The site on this bacterial SRPBCC domain-containing protein poses a mixed chemical problem. A helix and a neighboring loop present leucine, isoleucine, methionine and proline side chains, while serines and charged residues lie alongside them, so a binder has to cover a hydrophobic patch and also accommodate polar groups. The binder here is a nanobody (VHH). Every structure and binding outcome described below is computed, and none is measured.

Target sequence: MKVVEVRRTIDAPPGKVWAILTDAKALQSSRLGITRIEGDIAPGSRFKLWAEVSPDRAFSLRVAECEANRHMVWEGGMPLGLFTGRRHYHLTPAGGGTELHIREEFTGLLSGLIWKSMPDLNPAFNQMADGVKRLAEGGRVEP

Starting nanobody sequence: DVQLQASGGGSVQAGGSLRLSCVASQNISRFIVMGWYRQVPGSQRERVALIANDATEYAGSVEGRFTISRDNAKNSIYLQMNNLKPEDSAVYYCRAIDDNDYWGQGTQVTVSS

Predicted structure:
């Protein structure tokens, strides 16, 4: 199993961070490394996502787990257990703010090969986490 | 739809070489993984060589003897098979994988001692 993860302490409540993570329009327009989303980010929904690192190929994703203001999982990959990516978003209250933890796990029979074929994902994960932090702290939404 | 056409099989004596080709009906840049599998009668298909972008993976029994490559301009992947052994005799299949799984028809390789 291969893992990429990032953590940030955000000076905003979990509800505000959650609203950003589930707002497809905000995610597309905020320099998070996401160029386009088609569909809704809601429990059990499927959506397509285009990233700056692969602008011509959509990632087909499912919201596999969703516990509002606390935890969400995006899941995608190949059929037949060949390759699965699961991206976890965890929000933990921390003294009026939020600890955001983004962790993606790669599994499947071909995960070793596919991992070798991918660029370093740490810059993209940091970009995403920094962008969410920026939106949550700079553009406070009414409670 | 996607079609994969494998060719280049044949008969060769042990120690010889063959080069297999697989031509896709579509631009191969769409596929995440492509590769070669082989099957002898009565057995399951086994992985021989895979390629994803510039990363490759080989079965231990062929590593150092076989080389997989791809040519996006020709929508093709290749398997250069050197120092062939009788146990390499099999039908060789091309595979391409994106969010779907595609197989070509096989090409027979026969290595005589």

Numbering is sequential along each chain and follows no antibody scheme. At the start, binder I32 and V33 in CDR1 bridge target M78 and the helix carrying I114. Binder CDR2 lies against target L113, K116 and S117, and binder I97 in CDR3 rests on target M78 and L82. Each variant is made from and compared with the template, meaning the best design so far.

T56I changes a CDR2 threonine whose backbone forms a hydrogen bond to target K116. Relative to the template, T56I seems to leave predicted complex formation essentially unaffected, and it is not carried forward. I56 only grazes target L113, and the hydrogen bond is gone, which suggests that this bond contributes little.

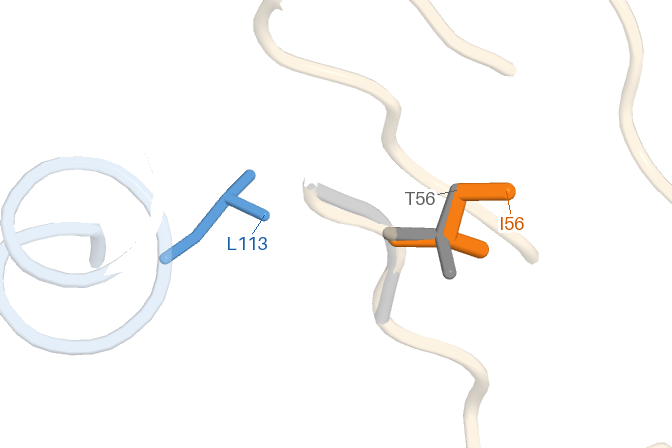
T56I near target L113, with the old side chain in gray, the new one in orange and target residues in blue. Each close-up shows one of several predicted models, with close polar atoms joined by dashes; the text goes by what most predictions agree on, which may be fewer bonds.

N100W replaces a CDR3 asparagine that makes only glancing contact with target P79. The modelled complex bearing N100W is likely no tighter or looser than that of the template, so N100 stays. Despite its large ring, W100 makes the same marginal contact, and it probably buries little additional surface.

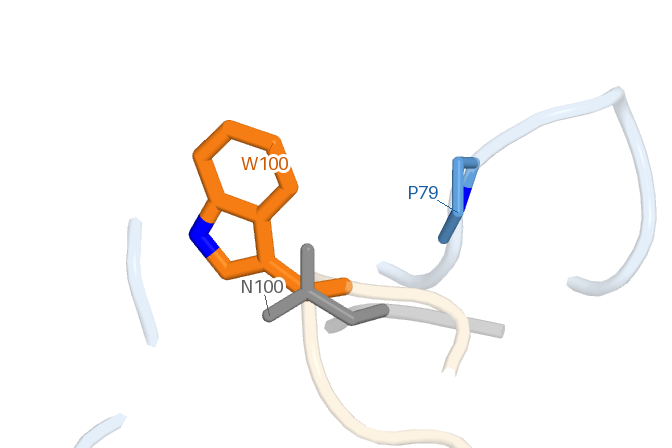
N100W with target P79.

A55Y puts an aromatic ring in place of a CDR2 methyl group that sits against target K116 and S117. The prediction flags a possible large loss of affinity, and the template is retained. The variant cannot be placed reliably on the target, so its contacts are unknown. A likely explanation is that alanine lies too close to the helix to leave room for tyrosine.

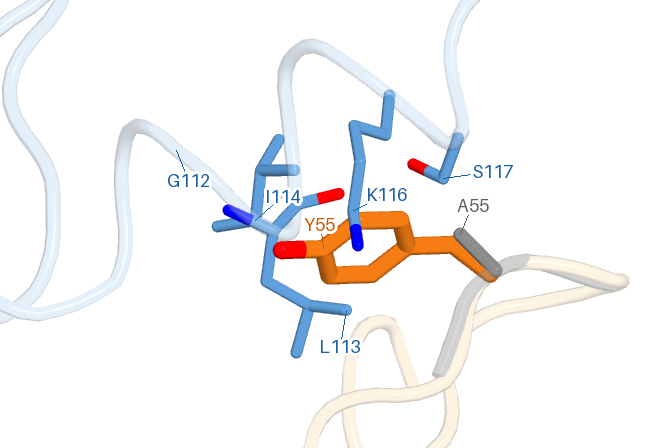
A55Y laid onto the template's pose, with target G112, L113, I114, K116 and S117.

D98N removes the charge from a CDR3 residue that lightly touches target M78 and P79. The net result is improved predicted binding, and this variant becomes the template. N98 itself only brushes target G77, M78 and P79, but the backbone of binder F31 gains a hydrogen bond to target R57, and binder D99 now packs against target S60. The benefit may therefore be indirect, with a neutral amide of similar size letting the nearby loops settle more favorably.

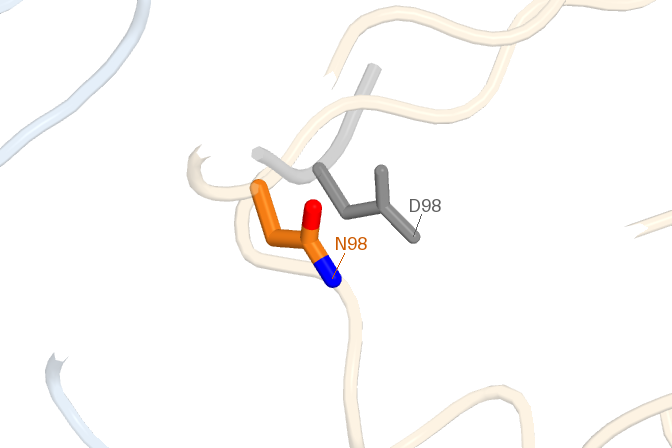
D98N, with no target residue close enough to be drawn.

D99E lengthens a CDR3 side chain that packs against target S60 and forms a hydrogen bond to it. Computed against the template, the outcome is flat for binding, and D99 is kept. E99 preserves both interactions, so the serine can apparently be reached by an acidic side chain of either length.

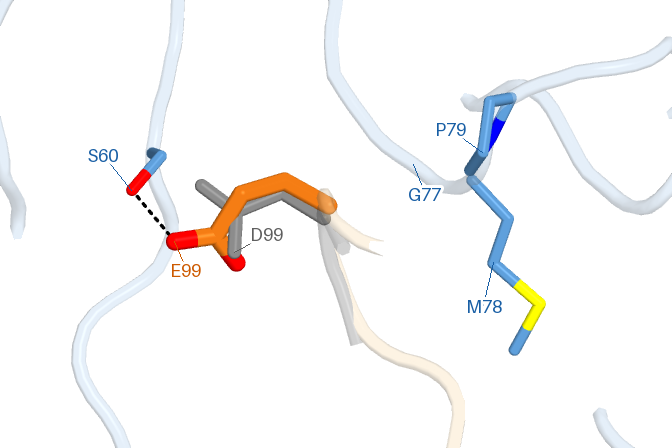
D99E with target S60, G77, M78 and P79.

A55L introduces a branched hydrocarbon where the binder's alanine meets target K116 and S117. Relative to the template, A55L is predicted to strongly disfavor complex formation, and it is discarded. No dependable binding arrangement emerges. Since leucine and tyrosine both fare badly despite their different chemistry, bulk is the likely shared problem.

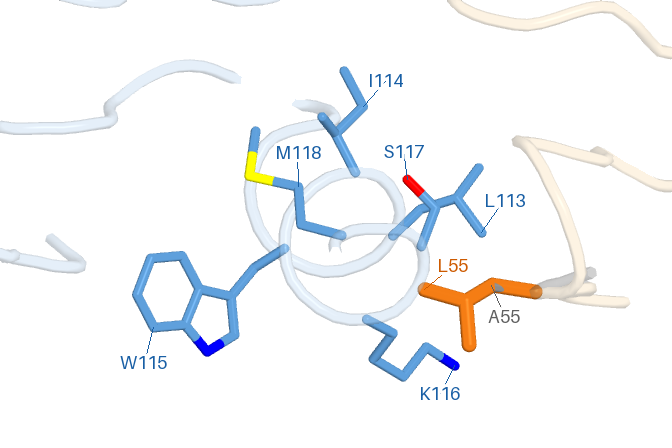
A55L laid onto the template's pose, with target residues L113 through M118.

I32Q replaces a hydrophobic CDR1 residue that lies against target R57, M78 and I114. The modelled complex bearing I32Q is likely tighter, and the change joins D98N in the template. Q32 packs against the same residues, although the backbone hydrogen bond from binder F31 to target R57 is lost. The contacts alone do not explain the gain. Glutamine may suit this boundary because its methylenes can cover nonpolar surface while its amide tolerates water and the nearby arginine.

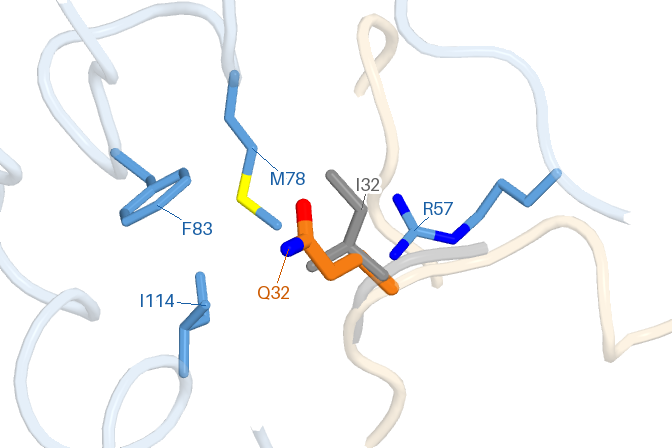
I32Q with target R57, M78, F83 and I114.

N98I places a β-branched, nonpolar side chain where the binder's asparagine skims target G77, M78 and P79. The calculation points to a possible steep drop in affinity, so N98 remains. I98 makes the same faint contacts, which leaves the loss unexplained by the interface. One possibility is that branching next to the backbone, or removal of the amide, disturbs the shape of CDR3.

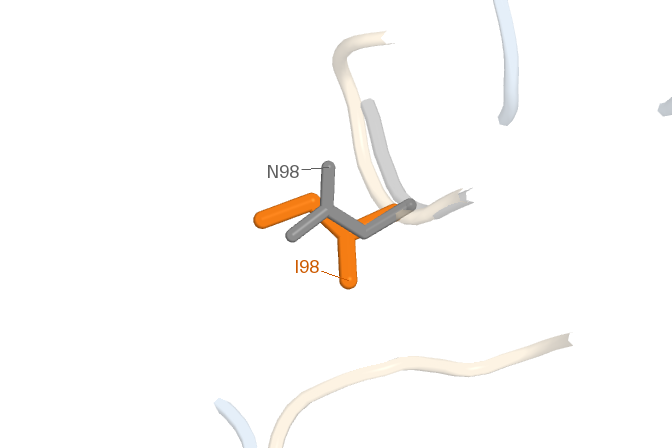
N98I, with no target residue near enough to appear.

D101N neutralizes a CDR3 aspartate at the fringe of target P79, L80 and L82. On balance, predicted binding is unaffected, and the template stands. N101 retains slight contact with target P79 and L80 but no longer reaches L82. The charge at this peripheral position appears to matter little.

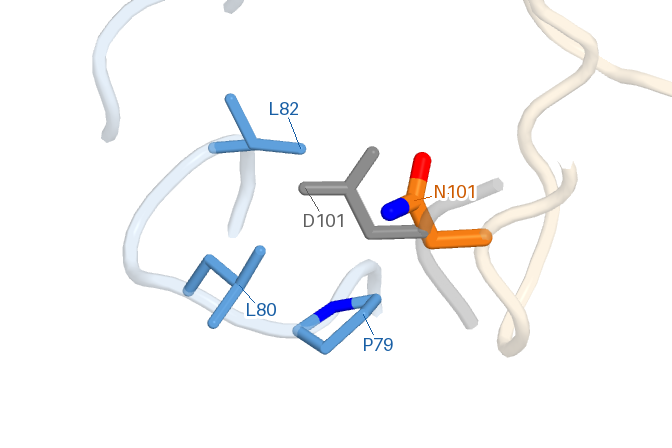
D101N with target P79, L80 and L82.

I97V trims one carbon from the CDR3 side chain that rests on target M78 and L82. Computed against the template, the outcome is strongly negative for binding, and the change is dropped. The model gives no trustworthy placement for this variant. Such a large effect from so small a change suggests that position 97 has to fill a hydrophobic space for which valine is too short.

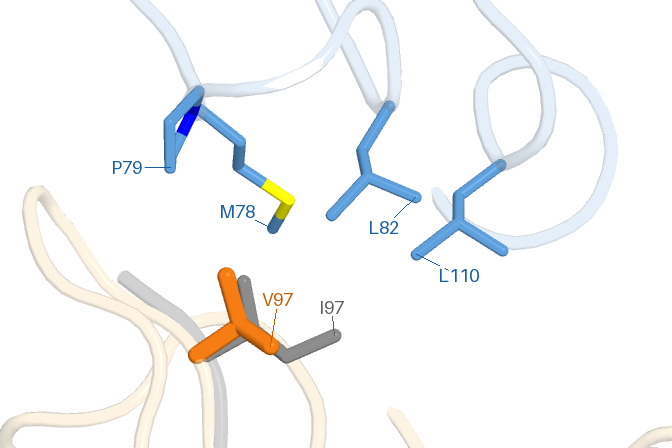
I97V laid onto the template's pose, with target M78, P79, L82 and L110.

N100L substitutes leucine for the binder asparagine that just reaches target P79. Relative to the template, N100L seems to make no difference to computed complex formation, and it is not adopted. L100 remains at the edge of the proline, while the backbone hydrogen bond from binder T56 to target K116, absent from the current template, reappears. As with tryptophan, the added hydrophobic surface probably finds little to cover.

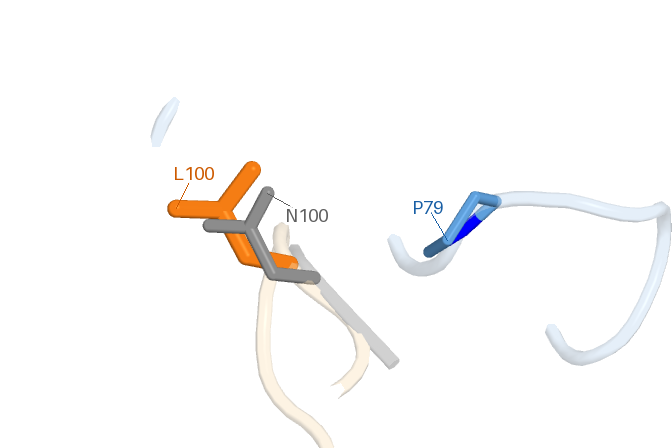
N100L with target P79.

N53R brings a long, positively charged side chain to a CDR2 position that donates a hydrogen bond to the backbone of target S117. The predicted complex bearing N53R is likely about as tight as that of the template, which keeps N53. Binder R53 bonds instead to the backbone of target V53 and packs against target S117, and binder T56 regains its backbone bond to target K116. The exchange appears to be roughly even.

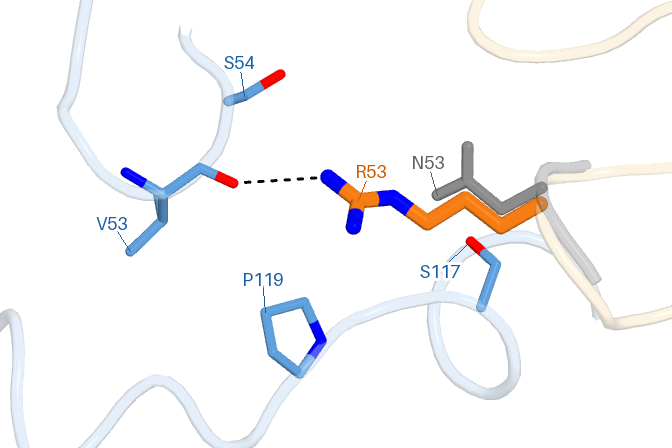
N53R with target V53, S54, S117 and P119.

E57W replaces a CDR2 glutamate that has only slight contact with target L113. The prediction flags a possible major loss of affinity, and E57 is retained. No bound arrangement is modelled with confidence, and the original contact is too faint to account for the result. The indole may crowd the approach to the helix, or the glutamate's charge may help in a way that direct contacts do not reveal.

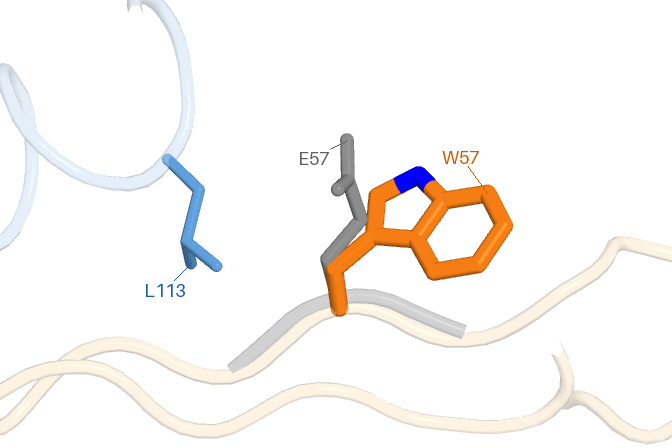
E57W laid onto the template's pose, with target L113.

N98Y installs a phenol ring where the binder's asparagine lightly meets target G77, M78 and P79. The net result is poorer predicted binding, though the loss is smaller than with isoleucine, and the template is unchanged. Y98 packs against target R57 and forms a hydrogen bond to the backbone of target A58. The bond from binder T56 to target K116 also returns, but binder D99 loses its hydrogen bond to target S60. The ring plausibly gains its contacts at the expense of a better CDR3 arrangement.

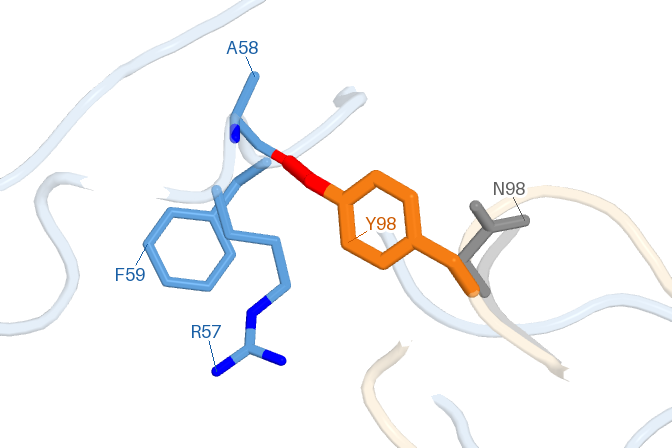
N98Y with target R57, A58 and F59.

E57Y puts tyrosine in place of the binder glutamate that grazes target L113. Computed against the template, the outcome is sharply negative for binding, and the variant is set aside. As with tryptophan, its position on the target is uncertain. Both changes add a ring and remove a negative charge, so the two possible causes cannot be separated.

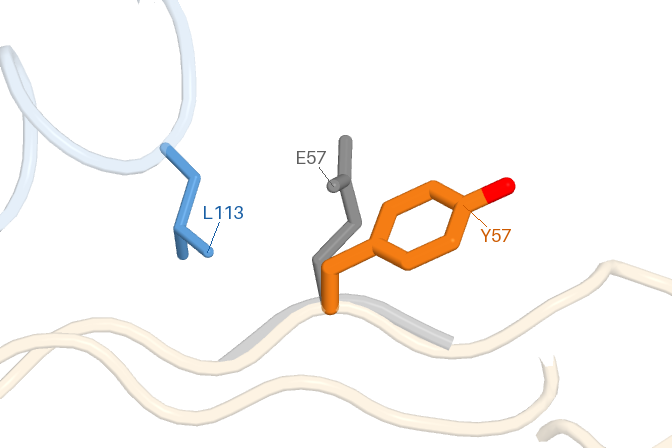
E57Y laid onto the template's pose, with target L113.

A55D adds a carboxylate to the binder side chain that lies against target K116 and S117. Relative to the template, A55D is expected to disfavor complex formation by a wide margin, so alanine stays. D55 still packs against both residues but gains no salt bridge to the lysine, and target L113 now packs against binder E57 instead of binder V33. Even this modest enlargement may shift the nanobody along the helix, and partly burying a charge could add to the cost.

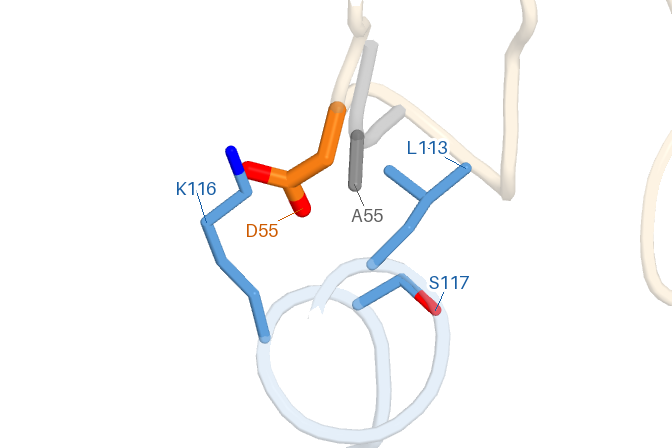
A55D with target L113, K116 and S117.

D101L makes a nonpolar residue of the CDR3 aspartate that borders target P79, L80 and L82. The modelled complex bearing D101L is likely no different in strength from that of the template, and D101 is kept. L101 packs against target P79 and L80, and the backbone bond from binder T56 to target K116 is restored. Closer hydrophobic contact at this edge apparently brings no net benefit.

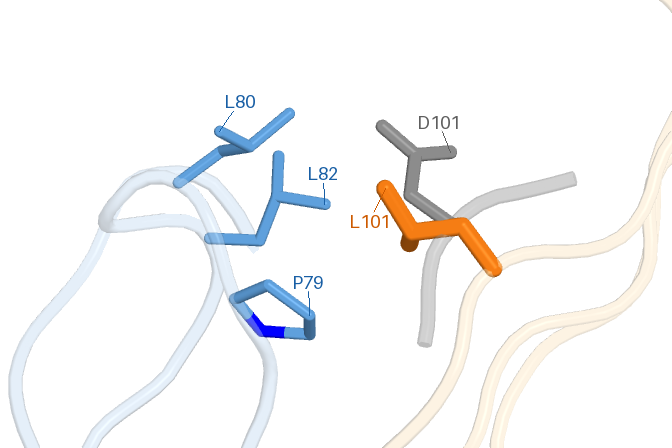
D101L with target P79, L80 and L82.

I97L moves the branch point of the CDR3 side chain that contacts target M78 and L82, without altering its size. The prediction flags a possible gain in affinity, and the variant becomes the template. L97 keeps the same packing partners, and binder T56 recovers its backbone hydrogen bond to target K116. That bond also returns in variants that do not improve, so it is unlikely to explain the gain. More probably, leucine fits this hydrophobic surface better while supplying the volume that valine lacks.

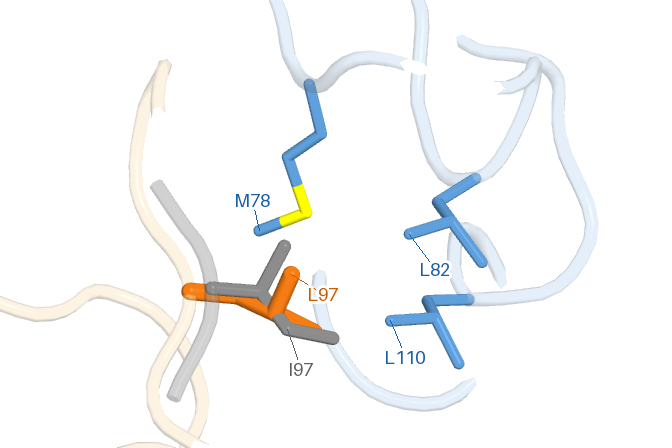
I97L with target M78, L82 and L110.

The best design overall carries I32Q, I97L and D98N. It is predicted to bind far better than the starting nanobody, and its interface is modelled with confidence.

Final nanobody sequence: DVQLQASGGGSVQAGGSLRLSCVASQNISRFQVMGWYRQVPGSQRERVALIANDATEYAGSVEGRFTISRDNAKNSIYLQMNNLKPEDSAVYYCRALNDNDYWGQGTQVTVSS

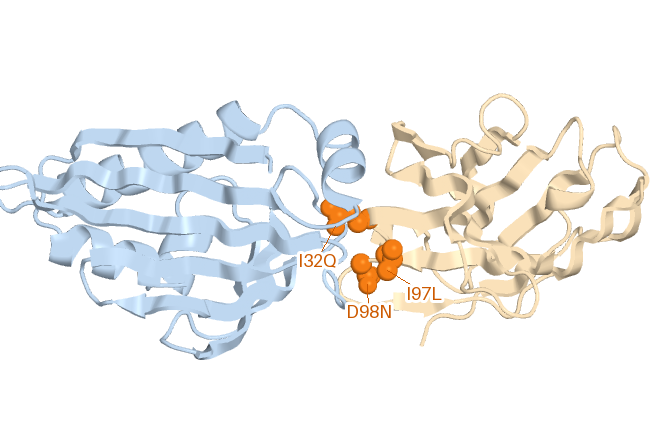
The whole final complex, with the target in pale blue, the binder in pale orange and the side chains that differ from the start as orange spheres.

The predictions favor a binder with a closely fitted hydrophobic center and polar residues at its boundary. Binder V33 covers target M78, L110, L113 and I114, binder L50 and A52 meet target L113, and binder L97 sits on target M78 and L82. At position 97, leucine is preferred to isoleucine, and the shorter valine is strongly disfavored. At position 32, where target R57 adjoins the hydrophobic patch, glutamine is preferred to isoleucine. Position 98 does best with asparagine, which is small, neutral and polar, even though it scarcely touches the target. Hydrogen bonds link binder N53, the T56 backbone and D99 to target S117, K116 and S60, respectively, and each of these binder positions tolerates the one substitution tried.

The predictions argue against enlarging binder A55, which lies against the target helix, against aromatic replacements for binder E57, and against isoleucine or tyrosine at position 98. Extra hydrophobic surface at binder positions 100 and 101 is tolerated but earns nothing. What the predictions favor on this target is adjustment of shape and polarity at nearly constant side-chain size.